The starting design was an 85-residue helical minibinder, set against a transposase IS200-like domain-containing protein from a Dehalococcoidia bacterium.

Target sequence: MALYHVWFATKRRKWLLQGEVGEAATELIVAVAKEKNINLMECKTVVDHVHLLIAVADRTHLSKAMNLLKGATSRGLFQRFPDLKLDAGLNSFWQHRYAAKVVPETAAASVGQYIRTQWERLDRYER

Starting binder sequence: SLIEFLEKNIDKSEEELDEAVTYAMFEGIKKNDDDEDFVKFMREILELSKKSPKLAKLFLEFLKEQDDPLLDEIIKEAEEIVKSQ

Modelled complex:
Amino acid sequence: MALYHVWFATKRRKWLLQGEVGEAATELIVAVAKEKNINLMECKTVVDHVHLLIAVADRTHLSKAMNLLKGATSRGLFQRFPDLKLDAGLNSFWQHRYAAKVVPETAAASVGQYIRTQWERLDRYER
Amino acid sequence: SLIEFLEKNIDKSEEELDEAVTYAMFEGIKKNDDDEDFVKFMREILELSKKSPKLAKLFLEFLKEQDDPLLDEIIKEAEEIVKSQ
């Protein structure tokens, strides 16, 4: 079992994860993870990106989980908000690439807290 | 720039530098979604890593976790940098 901190962003549209769209994105990610038995420990949507904390068997299982999560949630968001697809000409809601970093067991609590409060912590690096 | 940000953090503790690398990598991947820009960004970090053994080690660890064939050459170069230090 390995723990990963995962990060990925919306395609093109700055700040898409606000209001109804942001709430729906979180709901869909959580729902798909539950349906597919993906052990999603943390999920935070922040304006234009998503942070996840996921427990999987290894890096290959992470790739499979991420394909399922991003694919299913992209389809679900376009079904709920078809204007995003039509107006923007998007083929996918998410940017293609995601970032992943393995998290040691001893850092799980601190990474979880970072994810839950991440907009406050990220601001300190932008100065 | 993200490169300047990393340069400002290069002398910090390994824990603090790891946080800085993580932030820079996440933001860099967001800002550089195109394959050409992505590789270019990673090569800039590779060059910076020649100046710092801590950064070189942390960068190599991050690269290996991305499972992206575009990074294969950069990973080999990063391994040589870490080995030489």
């Amino acid at each position: 079992m390995a723990l990963y901190h995962v990060w990925f962003a919306t395609k093109r549209r700055k700040w898409l994860l606000q209001g109804e769209v942001g709430e729906a994105a979180t709901e869909l990610i959580v729902a798909v993870a539950k349906e597919k038995n993906i052990n999603l420990m943390e999920c935070k949507t922040v304006v234009d990106h998503v942070h996840l904390l996921i427990a999987v068997a290894d890096r290959t299982h992470l790739s499979k989980a991420m394909n399922l999560l991003k694919g299913a949630t992209s389809r679900g968001l376009f079904q709920r908000f078809p204007d995003l697809k039509l107006d923007a000409g998007l083929n996918s809601f998410w940017q293609h690439r995601y970032a992943a970093k393995v998290v040691p067991e001893t850092a799980a609590a601190s990474v979880g807290q970072y994810i839950r409060t991440q907009w406050e912590r990220l601001d300190r690096y932008e100065r | 720039s993200l490169i300047e940000f990393l340069e400002k953090n290069i002398d910090k503790s390994e824990e603090e530098l790891d946080e800085a690398v993580t932030y820079a990598m996440f933001e860099g991947i967001k800002k550089n979604d195109d394959d050409e820009d992505f590789v270019k960004f990673m090569r800039e970090i590779l060059e910076l890593s020649k100046k710092s053994p801590k950064l070189a080690k942390l960068f190599l660890e991050f690269l290996k976790e991305q499972d992206d064939p575009l990074l294969d050459e950069i990973i080999k170069e990063a391994e040589e940098i870490v080995k030489s230090q």

The binder laid helix 2 across the target's strands, with F26 against target H5, W7 and A99, and K30 paired with target D48. In the following loop, the binder's D33 hydrogen-bonded to target Q95. Its D35, F38 and D68 gathered around target R97, while D18 formed a salt bridge with target K101.

All structures and binding effects described here were computed, and none was measured. Each step mutated the parent, meaning the best design up to that point.

## Step 1: F26K

The predicted binding call for F26K was a loss. In helix 2, the phenylalanine had rested against target H5, W7 and A99, and of these lysine kept only W7. A flexible, charged chain probably covered this patch less well than a broad, nonpolar ring. The starting design remained the parent.

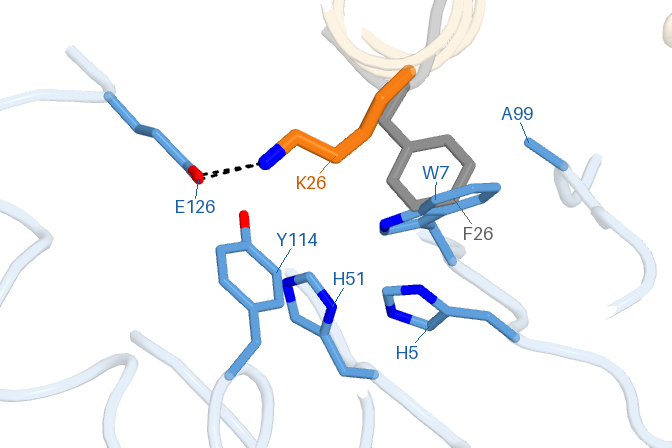
F26K near target H5, W7 and A99, with the old side chain in gray, the new one in orange and target residues in blue. Dashes in these pictures mark polar contacts in a single prediction; some don't hold up in repeat predictions, and the text doesn't count them.

## Step 2: E19I

The E19I variant kept its predicted affinity. The glutamate, earlier in helix 2, had only grazed target Y125. Isoleucine found a contact with target Y114, while the binder's F26 lost touch with target H5. The exchange brought no apparent net benefit, and E19 stayed.

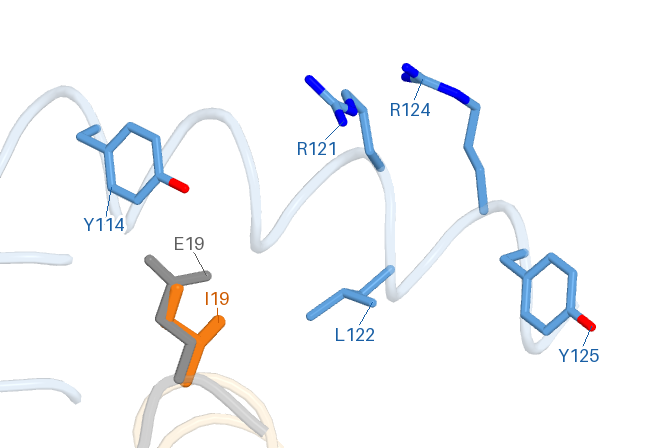
E19I with target Y114 and Y125.

## Step 3: E19K

With E19K, modelled binding came out about equal to the parent's. Lysine gave up the faint contact with target Y125 and made no lasting one of its own. Acidic, nonpolar and basic side chains had now fared alike here, suggesting that position 19 contributed little. The parent was unchanged.

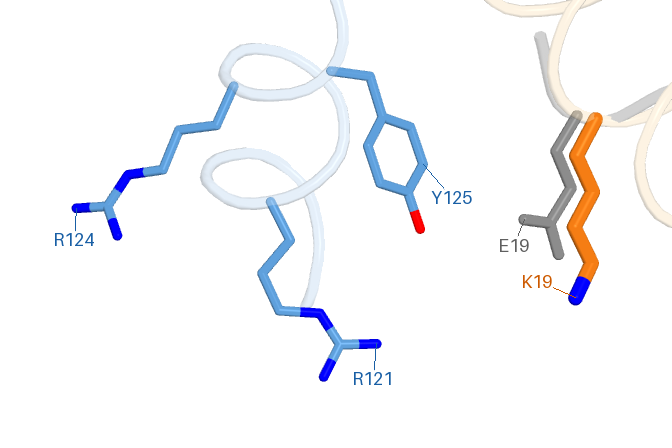
E19K with target R121, R124 and Y125.

## Step 4: K30R and P69K

Upon K30R and P69K, the complex was predicted to form far less readily. The binder's K30 had lain against target W7 and A9 and paired with D48, while P69, in helix 5, had no stable contact. The variant could not be placed reliably on the target. Arginine may have crowded the site, or replacing proline may have disturbed helix 5, but the effects could not be separated. Both mutations were dropped.

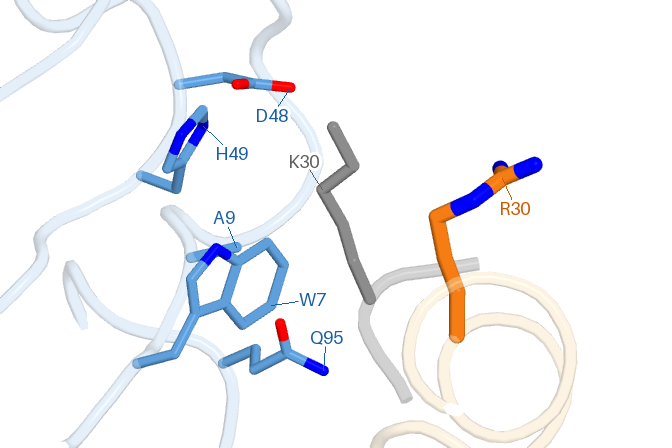
K30R near target W7, A9 and D48, with the variant laid onto the earlier design's pose.

## Step 5: I29F

In a word, the prediction for I29F was neutral. Isoleucine, late in helix 2, had touched target R97 and A99 and hydrogen-bonded through its backbone to Q95. Phenylalanine preserved all of this and also reached target Y98. The extra bulk evidently fitted without adding much, and I29 was retained.

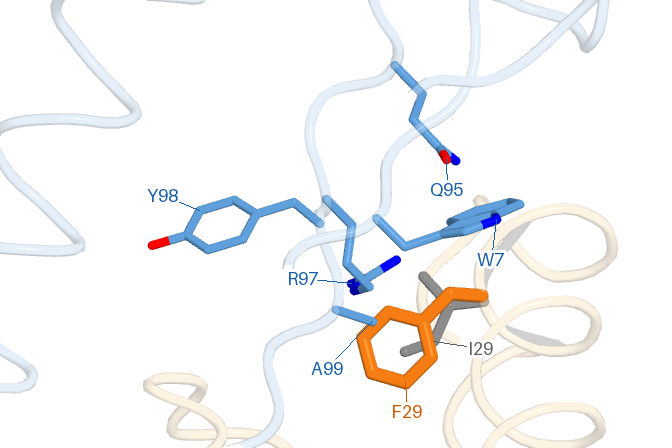
I29F with target Q95, R97, Y98 and A99.

## Step 6: D33Q

The binder with D33Q was a stronger predicted hit than the parent. In the loop after helix 2, aspartate had hydrogen-bonded to target Q95. Glutamine still lay against Q95, but now bonded to the backbone of target T10 and R12. It is a carbon longer than aspartate, and that reach probably brought its polar tip to this target loop. D33Q was carried forward.

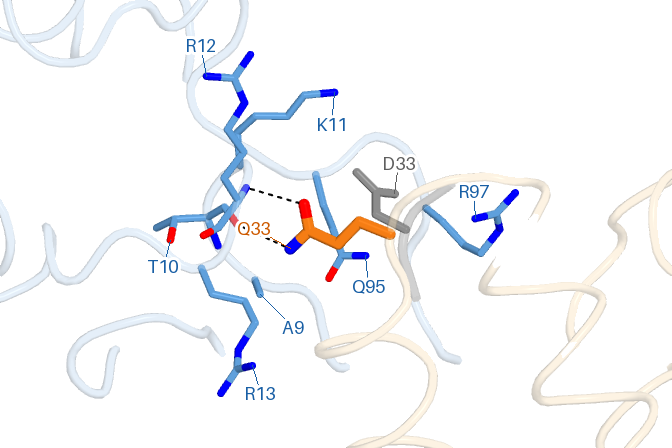
D33Q with target T10, R12 and Q95.

## Step 7: F26K

On the new parent, the computed call for F26K was a large loss. Lysine again held on to target W7 and let go of H5 and A99, this time also touching H51. The improved loop did not rescue it, which suggested that the nonpolar cover at position 26 mattered in its own right. F26 stayed.

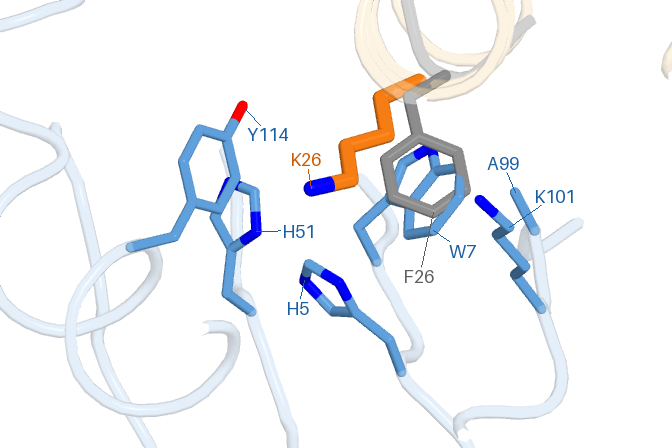
F26K with target H5, W7, H51 and A99.

## Step 8: K30A

The K30A variant gained predicted affinity. In helix 2, lysine had contacted target W7, A9 and R13 and formed a salt bridge with D48. Alanine kept only W7 and R13, but the binder's E27 now paired with R13 and its D67 regained a hydrogen bond to target S63. Removing a long, positive side chain from beside an arginine may have been worth more than the lost salt bridge. K30A joined D33Q in the parent.

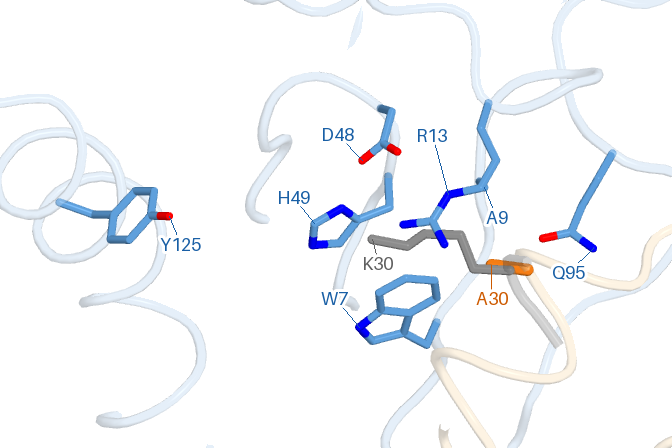
K30A with target W7, R13 and D48.

## Step 9: F26L and E27Y

With F26L and E27Y, predicted binding came out weaker than the parent's. In this parent, F26 spanned target H5, W7, A99 and K101, whereas leucine reached only W7. Next along helix 2, tyrosine traded the glutamate's salt bridge with target R13 for contact with L122. Either loss could have been responsible, and neither mutation was kept.

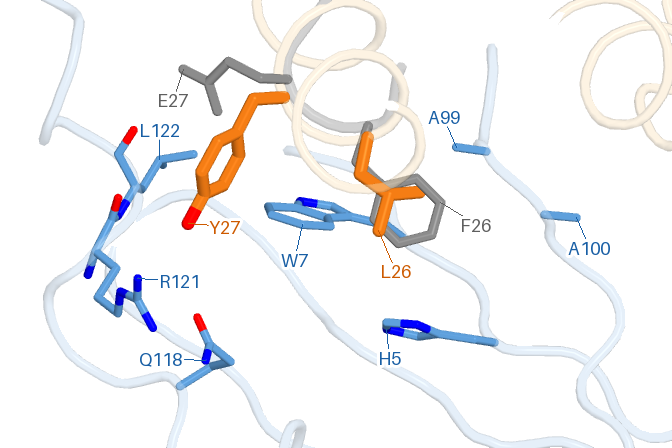
F26L and E27Y with target H5, W7, A99 and L122.

## Step 10: E65M

After E65M, the modelled complex formed about as readily as before. The glutamate, in helix 4, had hydrogen-bonded to target Y4. Methionine lost that bond but touched target K101, and kept both the contact with V102 and the backbone bond to R59. Added packing may have offset the polar loss. E65 remained.

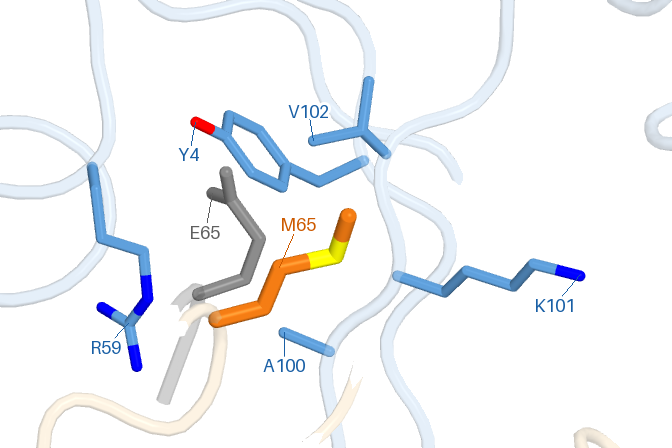
E65M with target Y4, R59, K101 and V102.

## Step 11: F26S and D68W

Summed up in a word, the prediction for F26S with D68W was worse. Serine retained only target W7 from the phenylalanine's patch. In the loop after helix 4, tryptophan replaced the aspartate's salt bridge to target R97 with packing against R97 and A99 and a hydrogen bond to the backbone of Y98. Stripping the ring from position 26 was a plausible cause, though the lost charge pair could also have mattered. Both were discarded.

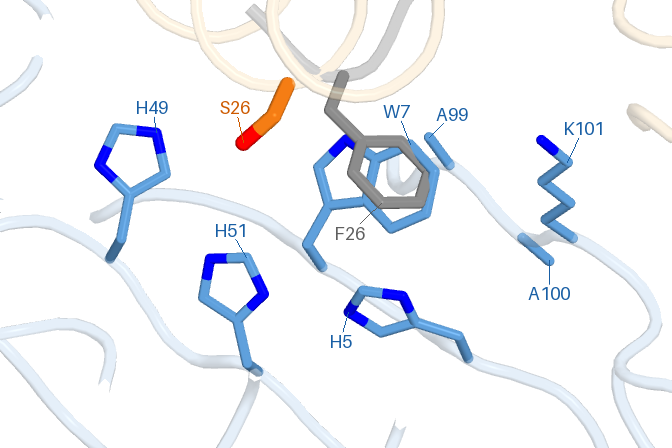
F26S with target H5, W7, A99 and K101.

## Step 12: A30E

The binder with A30E was a far weaker predicted hit than the parent. Glutamate formed salt bridges with target R13 and R124, but lost alanine's contact with W7 and sat near the like charge of D48. The binder's Q33 also lost its bonds to the backbone of target T10 and R12. Repulsion and a disturbed loop probably outweighed the new charge pairs, and A30 stayed.

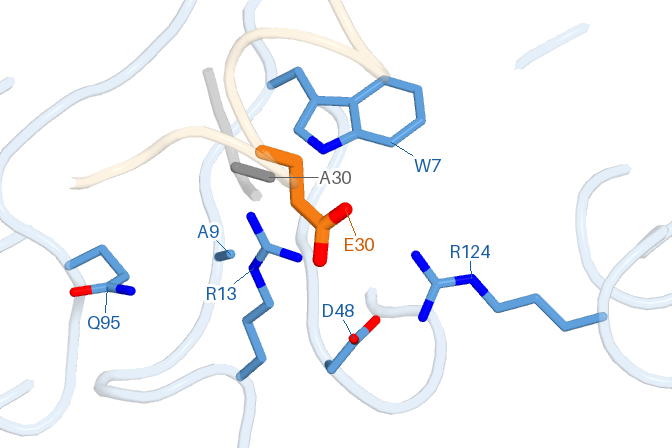
A30E with target W7, R13, D48 and R124.

## Step 13: A30K and D67E

For A30K with D67E, the predicted call was a loss. The restored lysine recovered target A9 and D48, but the binder's E27 lost its salt bridge to target R13, mirroring step 8. In the loop after helix 4, glutamate at 67 still touched target R59 but lacked the aspartate's hydrogen bond to S63. The result fitted a preference for alanine at 30, although D67E may have contributed. Neither was adopted.

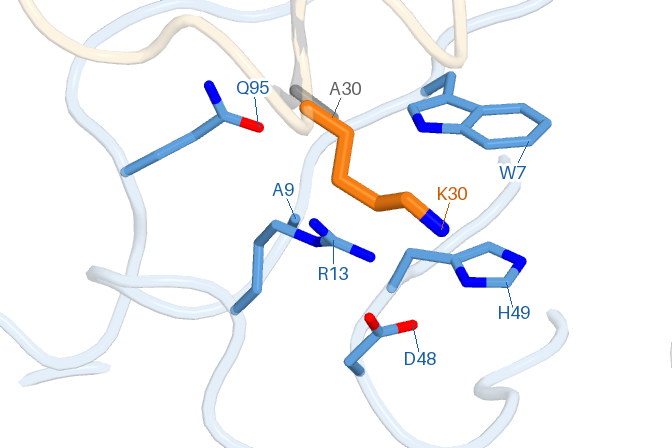
A30K with target W7, A9, R13 and D48.

## Step 14: Q33I

The Q33I variant lost much of its predicted affinity. Isoleucine preserved the contact with target Q95 and the binder's backbone bond to target R97. With no polar group on its side chain, however, it could not bond to the backbone of target T10 and R12. This supported the idea that glutamine's value lay in those bonds, and Q33 was retained.

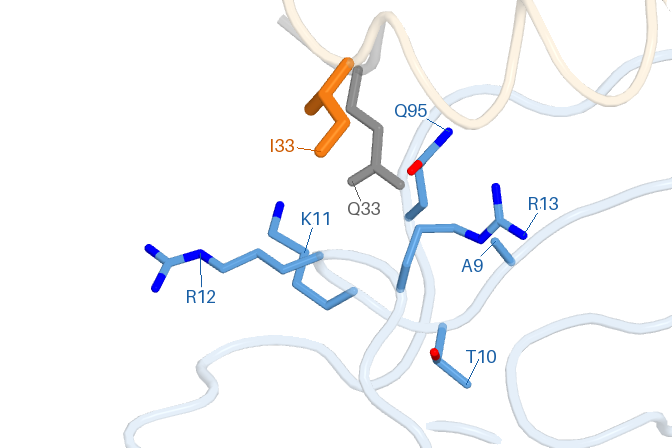
Q33I with target T10, R12 and Q95.

## Step 15: Q33E

With Q33E, computed binding came out level with the parent's. Glutamate lost the bond to the backbone of target T10 but kept the one to R12, and added a salt bridge with K11 and a hydrogen bond to Q95. Since the shorter aspartate had done less well than glutamine, length and polarity seemed to matter more than charge. The parent kept Q33.

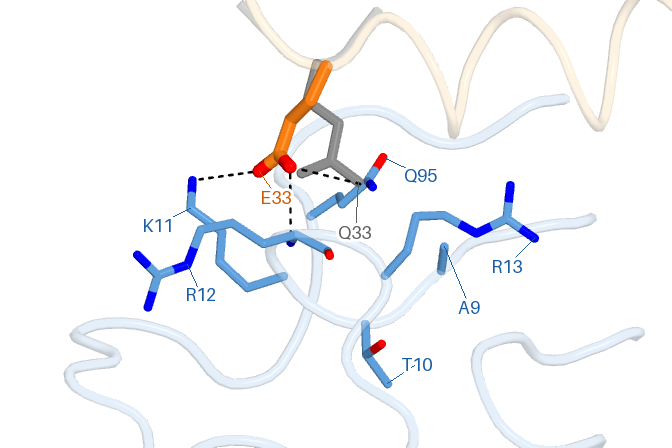
Q33E with target T10, K11, R12 and Q95.

## Step 16: F26M and F38Y

With F26M and F38Y in place, the complex was expected to form about as readily as the parent's. Methionine missed target K101 but still covered H5, W7 and A99, unlike lysine, leucine or serine. In helix 3, tyrosine lay against target R97 as phenylalanine had. Each apparently preserved the essential contacts, though they were tested only together. Neither was carried forward.

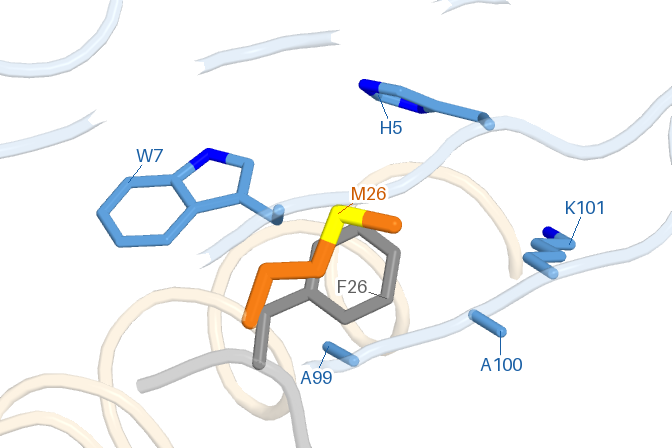
F26M with target H5, W7, A99 and K101.

## Step 17: F38D

The prediction for F38D was, in short, far worse. The phenylalanine had rested against target R97, and although aspartate might in principle pair with an arginine, the variant yielded no dependable bound arrangement. The ring may have been needed to support R97 or the binder's own fold; there were no reliable contacts to decide between these. F38 stayed.

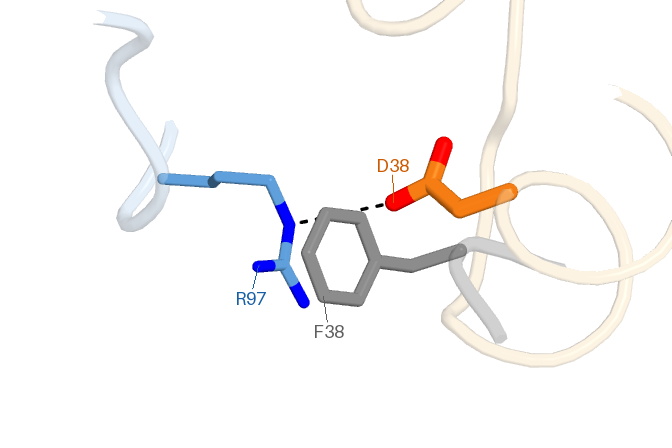
F38D with target R97.

## Step 18: I29Q and K31E

The binder with I29Q and K31E was a stronger predicted hit than the parent. Glutamine at 29 kept target A99, gave up R97, and bonded to Q95 through its side chain rather than its backbone. At 31, also in helix 2, lysine had only brushed target R13, whereas glutamate lay against it in a salt bridge. Both changes plausibly suited their polar neighbours, but neither could be credited alone. Both were kept.

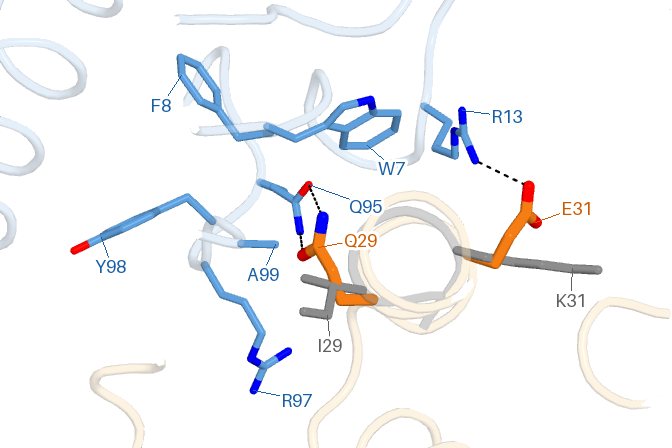
I29Q and K31E with target R13, Q95, R97 and A99.

## The final design and the target's preferences

The best design overall carried I29Q, K30A, K31E and D33Q. Its predicted binding was far better than the starting design's, and its interface was modelled with confidence.

Final binder sequence: SLIEFLEKNIDKSEEELDEAVTYAMFEGQAENQDDEDFVKFMREILELSKKSPKLAKLFLEFLKEQDDPLLDEIIKEAEEIVKSQ

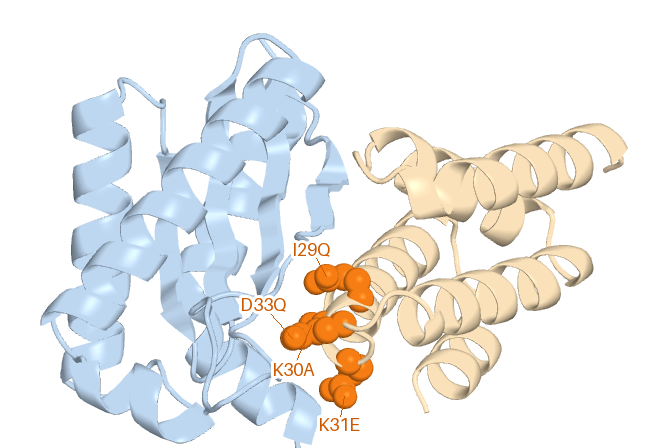
The whole final complex, with the target in pale blue, the binder in pale orange and the side chains that differ from the start as orange spheres.

The predictions favored a binder anchored at positions 26, 30, 33 and 38. Position 26 called for a nonpolar side chain able to span target H5, W7 and A99, such as phenylalanine or perhaps methionine. Position 30 did best with a small alanine against target W7 and R13. Position 33 needed the polar reach of glutamine or glutamate to meet the target backbone around R12, and position 38 favored an aromatic ring against target R97.

Around these anchors, the favored design met the target's basic residues with acids: E27 and E31 at R13, D35 and D68 at R97, and D18 at K101. It also placed Q29 beside target Q95, though none of these pairings was tested in isolation. Binder positions 19 and 65 tolerated the substitutions tried. The predictions argued against lysine or a shorter side chain at 26, a long charged residue at 30, a nonpolar one at 33 and aspartate at 38, even where a new salt bridge was on offer.